Designing a nanobody against YaaA

The target is YaaA, a bacterial protein containing an S4 domain. The binder is a nanobody (VHH) of 118 residues.

Target sequence: MAQRVKIETEYIQLQQFLKLINLVSSGGEAKEIIQQGIIKVNGEVEIRRGRKLYSNDSIIIEDVDEFIII

Starting nanobody: QVQLVESGGGLVQPGGSLRLSCAASGFTFSDYWMNWYRQVPGQGLEWVTSIFPRGTAIYADSVKGRFTVSRDNPKSTVSLQMNSLKPEDTGVYYCMAADFRDGPIDHWGQGTQVTVSS

Structure prediction before any mutation:
């Protein structure tokens, strides 16, 4: 089942989300990992580290988990 | 009681190969994504590669095609095969284990030195 991830703002960027879930430690690392094509946002592969994630957005990371923003 | 112990570092000439190993204990290894980072002299900590629970591996552009990460879940080990080594690969290589369910806590090894020099 999807892991619920609460945000305190209107949105967070995908790179900030990856730091929040402890997948990356820096923005440079986030860029490289995101560009690998293993992350889907709302069913579509996302390669932009600045992608805005809003409440109810779904993030699937291959071989990791599914997350939903709340 | 969580431990990650890296081994296999050493001195090698450019173009050579090394295989690093990371032995893990004290946690459910098969649930964790495993990572290699390196500390390059005069630079910050650099992500090298990650391997996820079911074997999906991703690599930094600087090592793609030259490095291969693998994991043996029954033995709780991660390996990093480093081929075509360059002086720029010199650094202390750290094994790191992470999982979202474990909160913000990362588990780090002590590091193993890799020196690529003629």

The site on the target spans helical residues I21, E29, E32, I33 and Q36, strand residues Q3, V5, V64 and F67, and loop residues N22, L23, S25, I38, E62 and D63. Numbering runs sequentially along each chain, without an antibody numbering scheme.

All structures and binding effects here are model predictions, and experiments might show otherwise. Every mutation is in the nanobody, and each variant is built on and compared with the template, the best design so far.

Problem: Does F100K, in CDR3, affect predicted binding to the target?

Solution: It seems to: predicted binding weakens sharply. The binder's F100 rests against target Q3, I21 and F67, whereas the lysine variant cannot be placed with confidence. A flexible, charged chain is probably a poor substitute for a ring on this largely nonpolar patch.

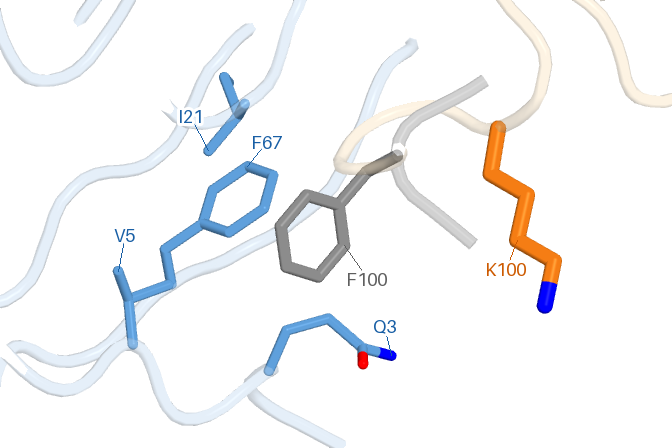
F100K overlaid on the template's pose near target Q3, V5, I21 and F67, with the old side chain gray, the new one orange and target residues blue. Dashes in these pictures mark polar contacts in a single prediction; only those that persist from model to model count as bonds in the text.

Problem: Is the CDR2 variant F52H a predicted improvement over the template?

Solution: No, it is predicted to be a long step backward. The binder's F52 lies against target L23, I38, D63 and V64, and histidine leaves no reliable model of the complex. Its smaller, more polar ring may suit the three aliphatic neighbors poorly.

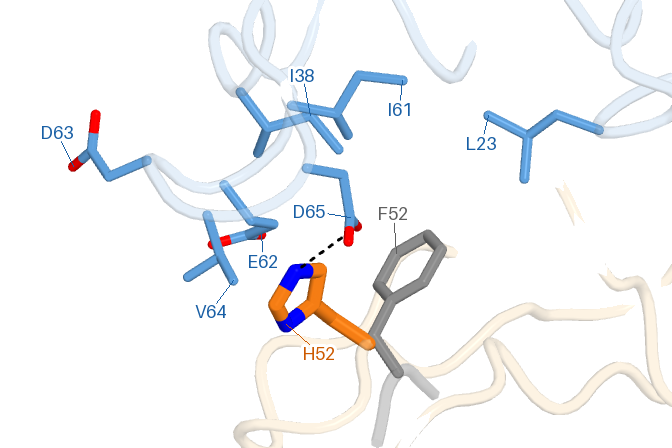
F52H with target L23, I38, D63 and V64.

Problem: The claim is that W33S, in CDR1, makes a better binder in the model. Agree or disagree?

Solution: Disagree; it is predicted to bind worse. The binder's W33 covers target L23 and V64, and with serine the binding position becomes uncertain. So short a side chain presumably leaves that hydrophobic surface uncovered.

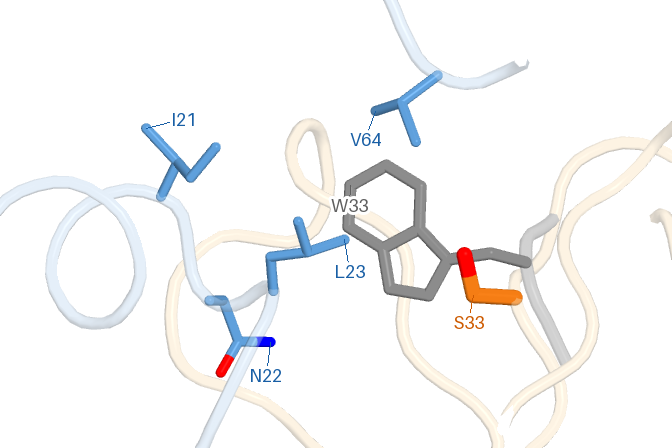
W33S with target I21, N22, L23 and V64.

Problem: Would Y59L, in CDR2, strengthen the modelled grip on the target?

Solution: Yes, it strengthens predicted binding. Tyrosine and leucine both keep a backbone-mediated hydrogen bond with target Q36, and the binder's framework residue D61 gains one with target E32. The benefit may be indirect, from a small adjustment of this stretch of chain. Y59L joins the template.

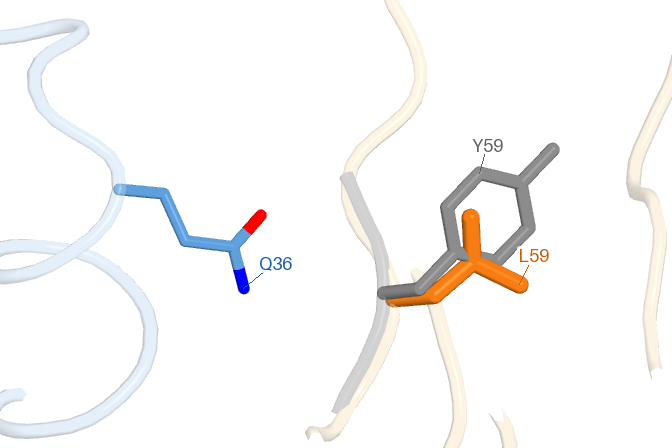
Y59L with target Q36.

Problem: Assuming the CDR3 variant A98L were built, would it be expected to beat the template?

Solution: Probably not; it is predicted to fall far short. The binder's A98 only grazes target N22, yet leucine leaves no dependable binding arrangement. The larger side chain may crowd the interface or disturb the base of CDR3.

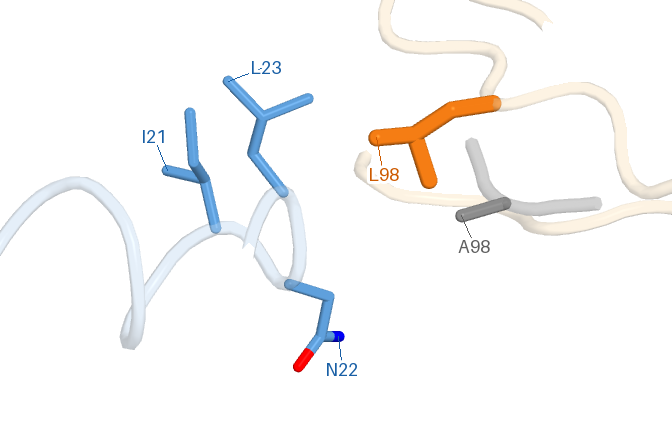
A98L with target I21, N22 and L23.

Problem: Does F52T change how well the nanobody is predicted to bind?

Solution: It seems to: predicted binding weakens. Threonine trades the phenylalanine's contacts with target L23, I38, D63 and V64 for packing and a hydrogen bond with target E62, and the nanobody shifts. The binder's W33 moves from target N22 and V64 to I33 and I38, its R54 picks up target E62, and its W47 loses target I33. The new polar contact apparently cannot repay the loss of the ring.

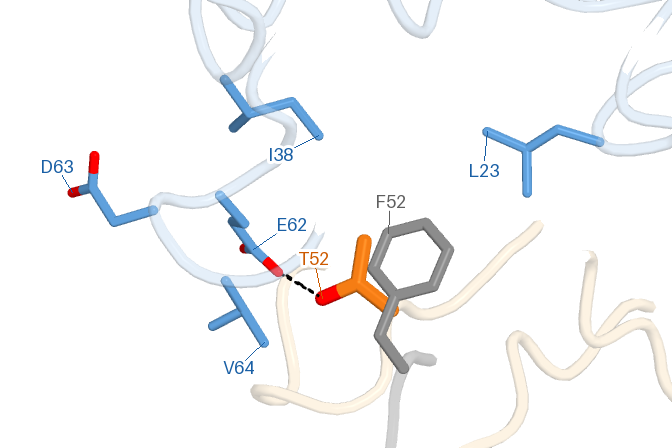
F52T with target L23, I38, E62, D63 and V64.

Problem: Is F52Y/I58T, both in CDR2, a predicted improvement over the template?

Solution: Yes, the model shows a large improvement. The binder's Y52 keeps the contacts with target I38, D63 and V64 but drops L23. Its T58 touches target I33, Q36 and I38, just as isoleucine did. Both mutations add a hydroxyl while keeping a similar shape, which may suit a partly polar surface. The contacts do not explain the gain, however, and neither mutation can be credited alone. Both enter the template.

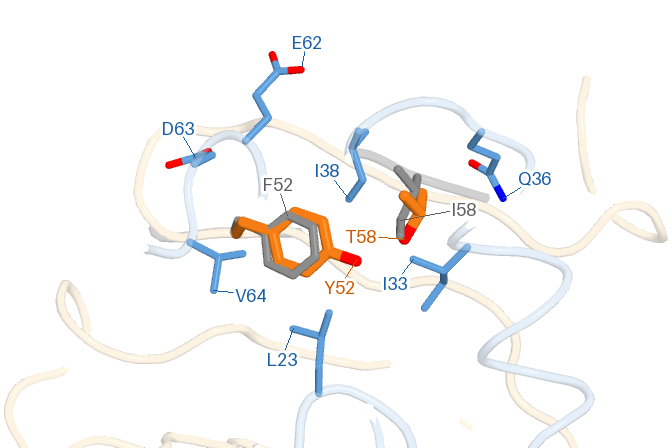
F52Y/I58T with target L23, I33, Q36, I38, D63 and V64.

Problem: The claim is that A98L gives better modelled binding on this updated template. Agree or disagree?

Solution: Disagree; predicted binding is far worse. Alanine again just brushes target N22, and leucine again leaves the complex poorly defined. The same result on two backgrounds suggests that binder position 98 has little spare room.

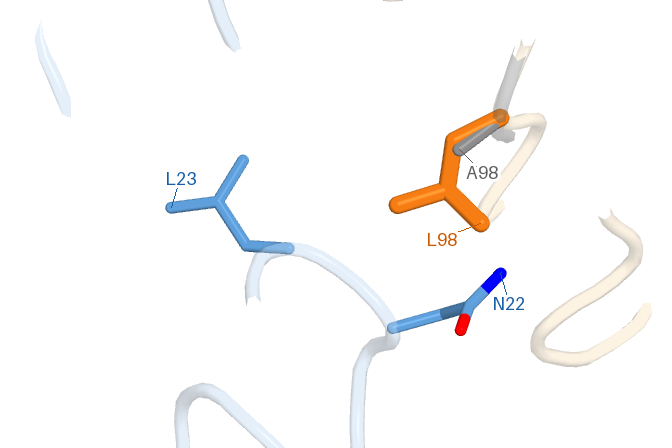
A98L overlaid on the template's pose near target N22 and L23.

Problem: Would T58F strengthen the modelled grip?

Solution: No, it greatly weakens the predicted grip. The binder's T58 sits among target I33, Q36 and I38, and the phenylalanine variant finds no convincing fit. Isoleucine and threonine are both compact and branched near the backbone, so a bulky ring probably exceeds the space available.

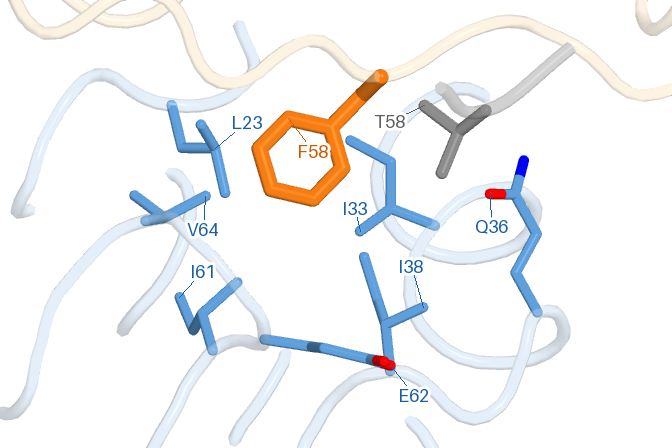
T58F with target I33, Q36 and I38.

Problem: Assuming the CDR2 variant P53I were built, would it be expected to beat the template?

Solution: Probably not; the prediction puts it far behind. The binder's P53 leans on target D63, and isoleucine yields no trustworthy complex. Proline restricts the backbone and may hold the turn that lets binder residues 54 to 56 hydrogen-bond to that aspartate.

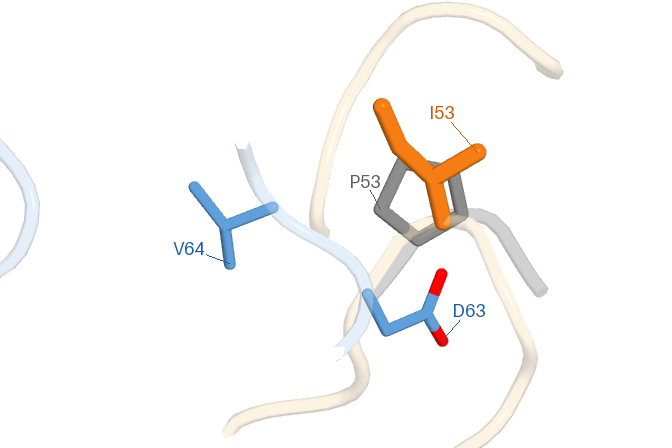
P53I overlaid on the template's pose near target D63 and V64.

Problem: Does T56K/R101G, spanning CDR2 and CDR3, affect predicted binding?

Solution: It seems to: predicted binding drops steeply. The binder's T56 contacts target E62 and D63 and hydrogen-bonds to D63 through both backbone and side chain, while its R101 skims target Q3 and D65. The variant has no reliable placement. Lysine might look attractive beside two acids, but it removes a closely placed hydroxyl, and glycine may loosen CDR3. Either could be responsible.

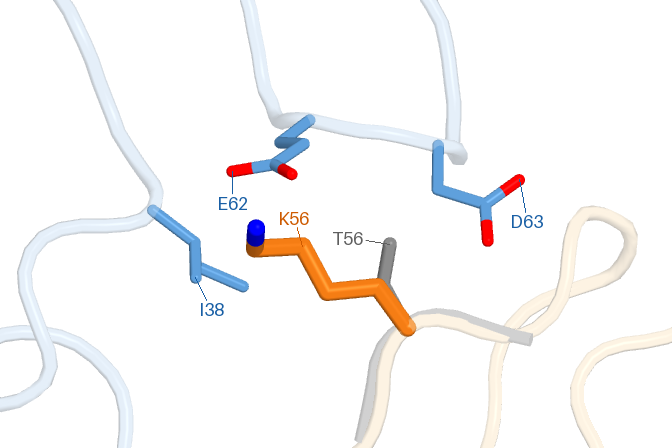
T56K overlaid on the template's pose near target I38, E62 and D63.

Problem: Is W33Y/T58S a predicted improvement over the template?

Solution: No, it is a major step backward in the model. The binder's W33 lies on target N22, L23 and V64 and hydrogen-bonds to the backbone of N22, while its T58 meets target I33, Q36 and I38. With both replaced, the binding position is uncertain. Each new side chain is smaller and may cover less surface, but their effects cannot be separated.

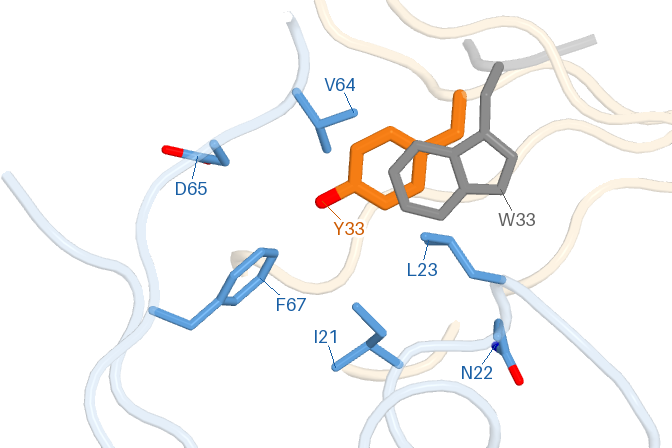
W33Y with target N22, L23 and V64.

Problem: The claim is that W33T/T56S makes a better binder in the model. Agree or disagree?

Solution: Disagree; it is predicted to bind much worse, with no well-defined complex. Threonine at binder position 33 lacks the ring that spanned target N22, L23 and V64. Serine at 56 keeps a hydroxyl that could reach target D63 but loses a methyl group. The earlier W33S result makes the missing tryptophan a plausible cause, though T56S is not tested alone.

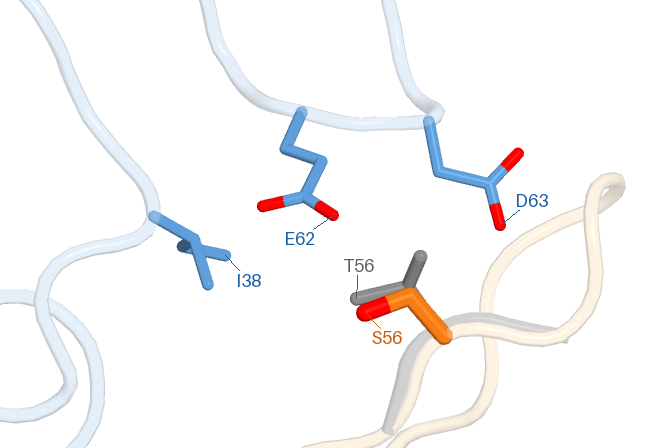
T56S overlaid on the template's pose near target I38, E62 and D63.

Problem: Would D99N, in CDR3, strengthen the modelled grip?

Solution: Yes, predicted binding grows stronger. Aspartate and asparagine both make only marginal contact with target N22, so the contacts do not account for it. Removing a negative charge may help against a site with several acidic residues. D99N is carried into the template.

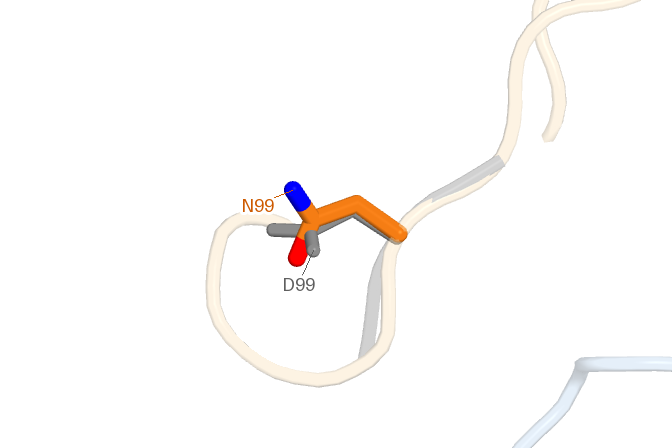
D99N, with no target residue close enough to be drawn.

Problem: Assuming Y52W were built, would it be expected to beat the template?

Solution: Probably not; it is predicted to fall well short, by a wide margin. The binder's Y52 fits against target I38, D63 and V64, while tryptophan gives no credible placement. Taken with histidine and threonine, this suggests that the position prefers a single six-membered ring.

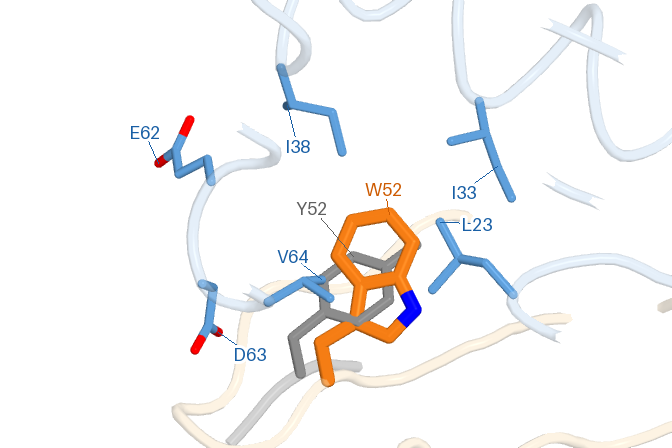
Y52W with target L23, I38, D63 and V64.

Problem: Does R54H/D106I, spanning CDR2 and CDR3, affect predicted binding?

Solution: It seems to: predicted binding becomes far weaker. The binder's R54 has packing, a salt bridge and a backbone-mediated hydrogen bond with target D63, and its D106 hydrogen-bonds to target N22. The variant cannot be confidently positioned. Histidine is shorter and usually neutral, and isoleucine has no polar group to offer N22, so either might contribute.

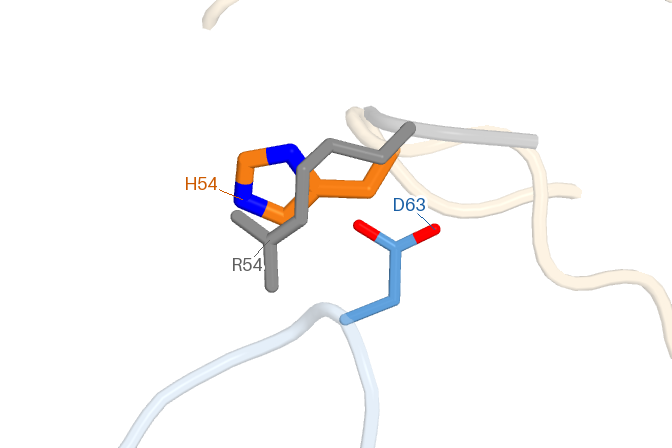
R54H overlaid on the template's pose near target D63.

Problem: Is R54K a predicted improvement over the template?

Solution: No, it is predicted to be on par. Lysine keeps the packing and backbone-mediated hydrogen bond with target D63 but loses the salt bridge, which therefore seems to add little. The template keeps R54.

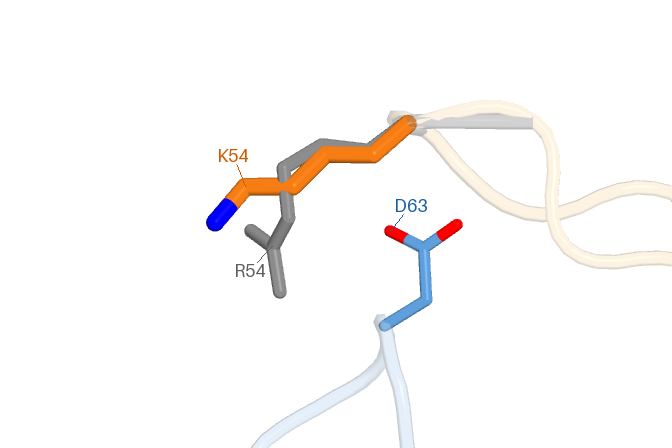
R54K with target D63.

Problem: The claim is that R54Y makes a better binder in the model. Agree or disagree?

Solution: Disagree; predicted binding is about equal, and the template stays. Tyrosine also preserves the packing and backbone-mediated bond with target D63 without a salt bridge. Elsewhere, the binder's G103 gains a backbone hydrogen bond with target N22, and its T58 loses target I38. Position 54 evidently needs no positive charge. That casts suspicion on D106I in the earlier pair, although histidine itself is never tested alone.

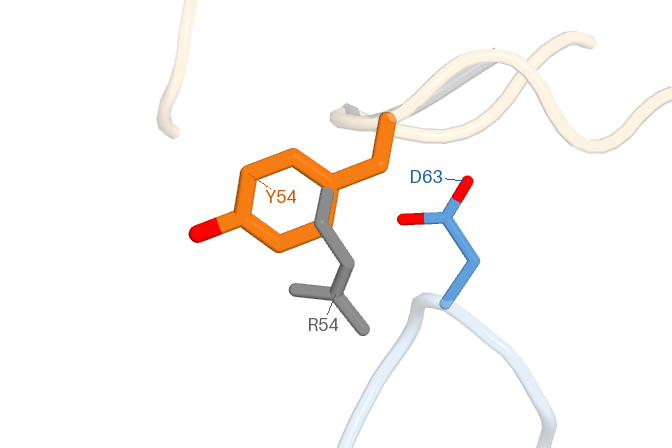
R54Y with target D63.

The best design overall carries F52Y/I58T/Y59L/D99N. It is predicted to bind far better than the starting nanobody, and its interface is modelled with confidence.

Final nanobody: QVQLVESGGGLVQPGGSLRLSCAASGFTFSDYWMNWYRQVPGQGLEWVTSIYPRGTATLADSVKGRFTVSRDNPKSTVSLQMNSLKPEDTGVYYCMAANFRDGPIDHWGQGTQVTVSS

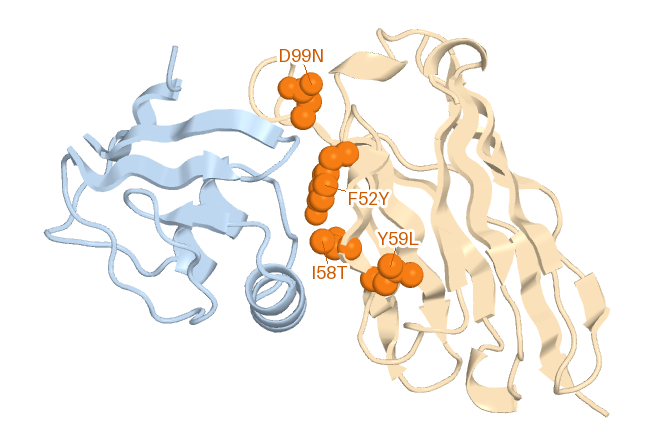
The whole final complex, with the target pale blue, the binder pale orange and the side chains that differ from the start as orange spheres.

The predictions favor a binder that covers this target's nonpolar patches with well-sized rings: tryptophan at 33 over target L23 and V64, tyrosine or phenylalanine at 52 against target I38 and V64, and phenylalanine at 100 on target I21 and F67. Binder position 58 suits a compact, branched residue beside target I33, Q36 and I38, and the best design pairs T58 with Y52.

Around those rings, the favored design holds target D63 with binder residues 53 to 56, keeping proline at 53 and threonine at 56, while 54 accepts arginine, lysine or tyrosine. Leucine at 59 and neutral asparagine at 99 are preferred. The binder's Y37 hydrogen-bonds to target S25 and E29, its W47 lies on target E29, E32 and I33, and its D106 hydrogen-bonds to target N22, though none of these three is mutated alone.

The predictions argue against shrinking the rings at binder positions 33 and 52, putting lysine at 100, replacing P53 with isoleucine, or adding bulk with tryptophan at 52, phenylalanine at 58 or leucine at 98.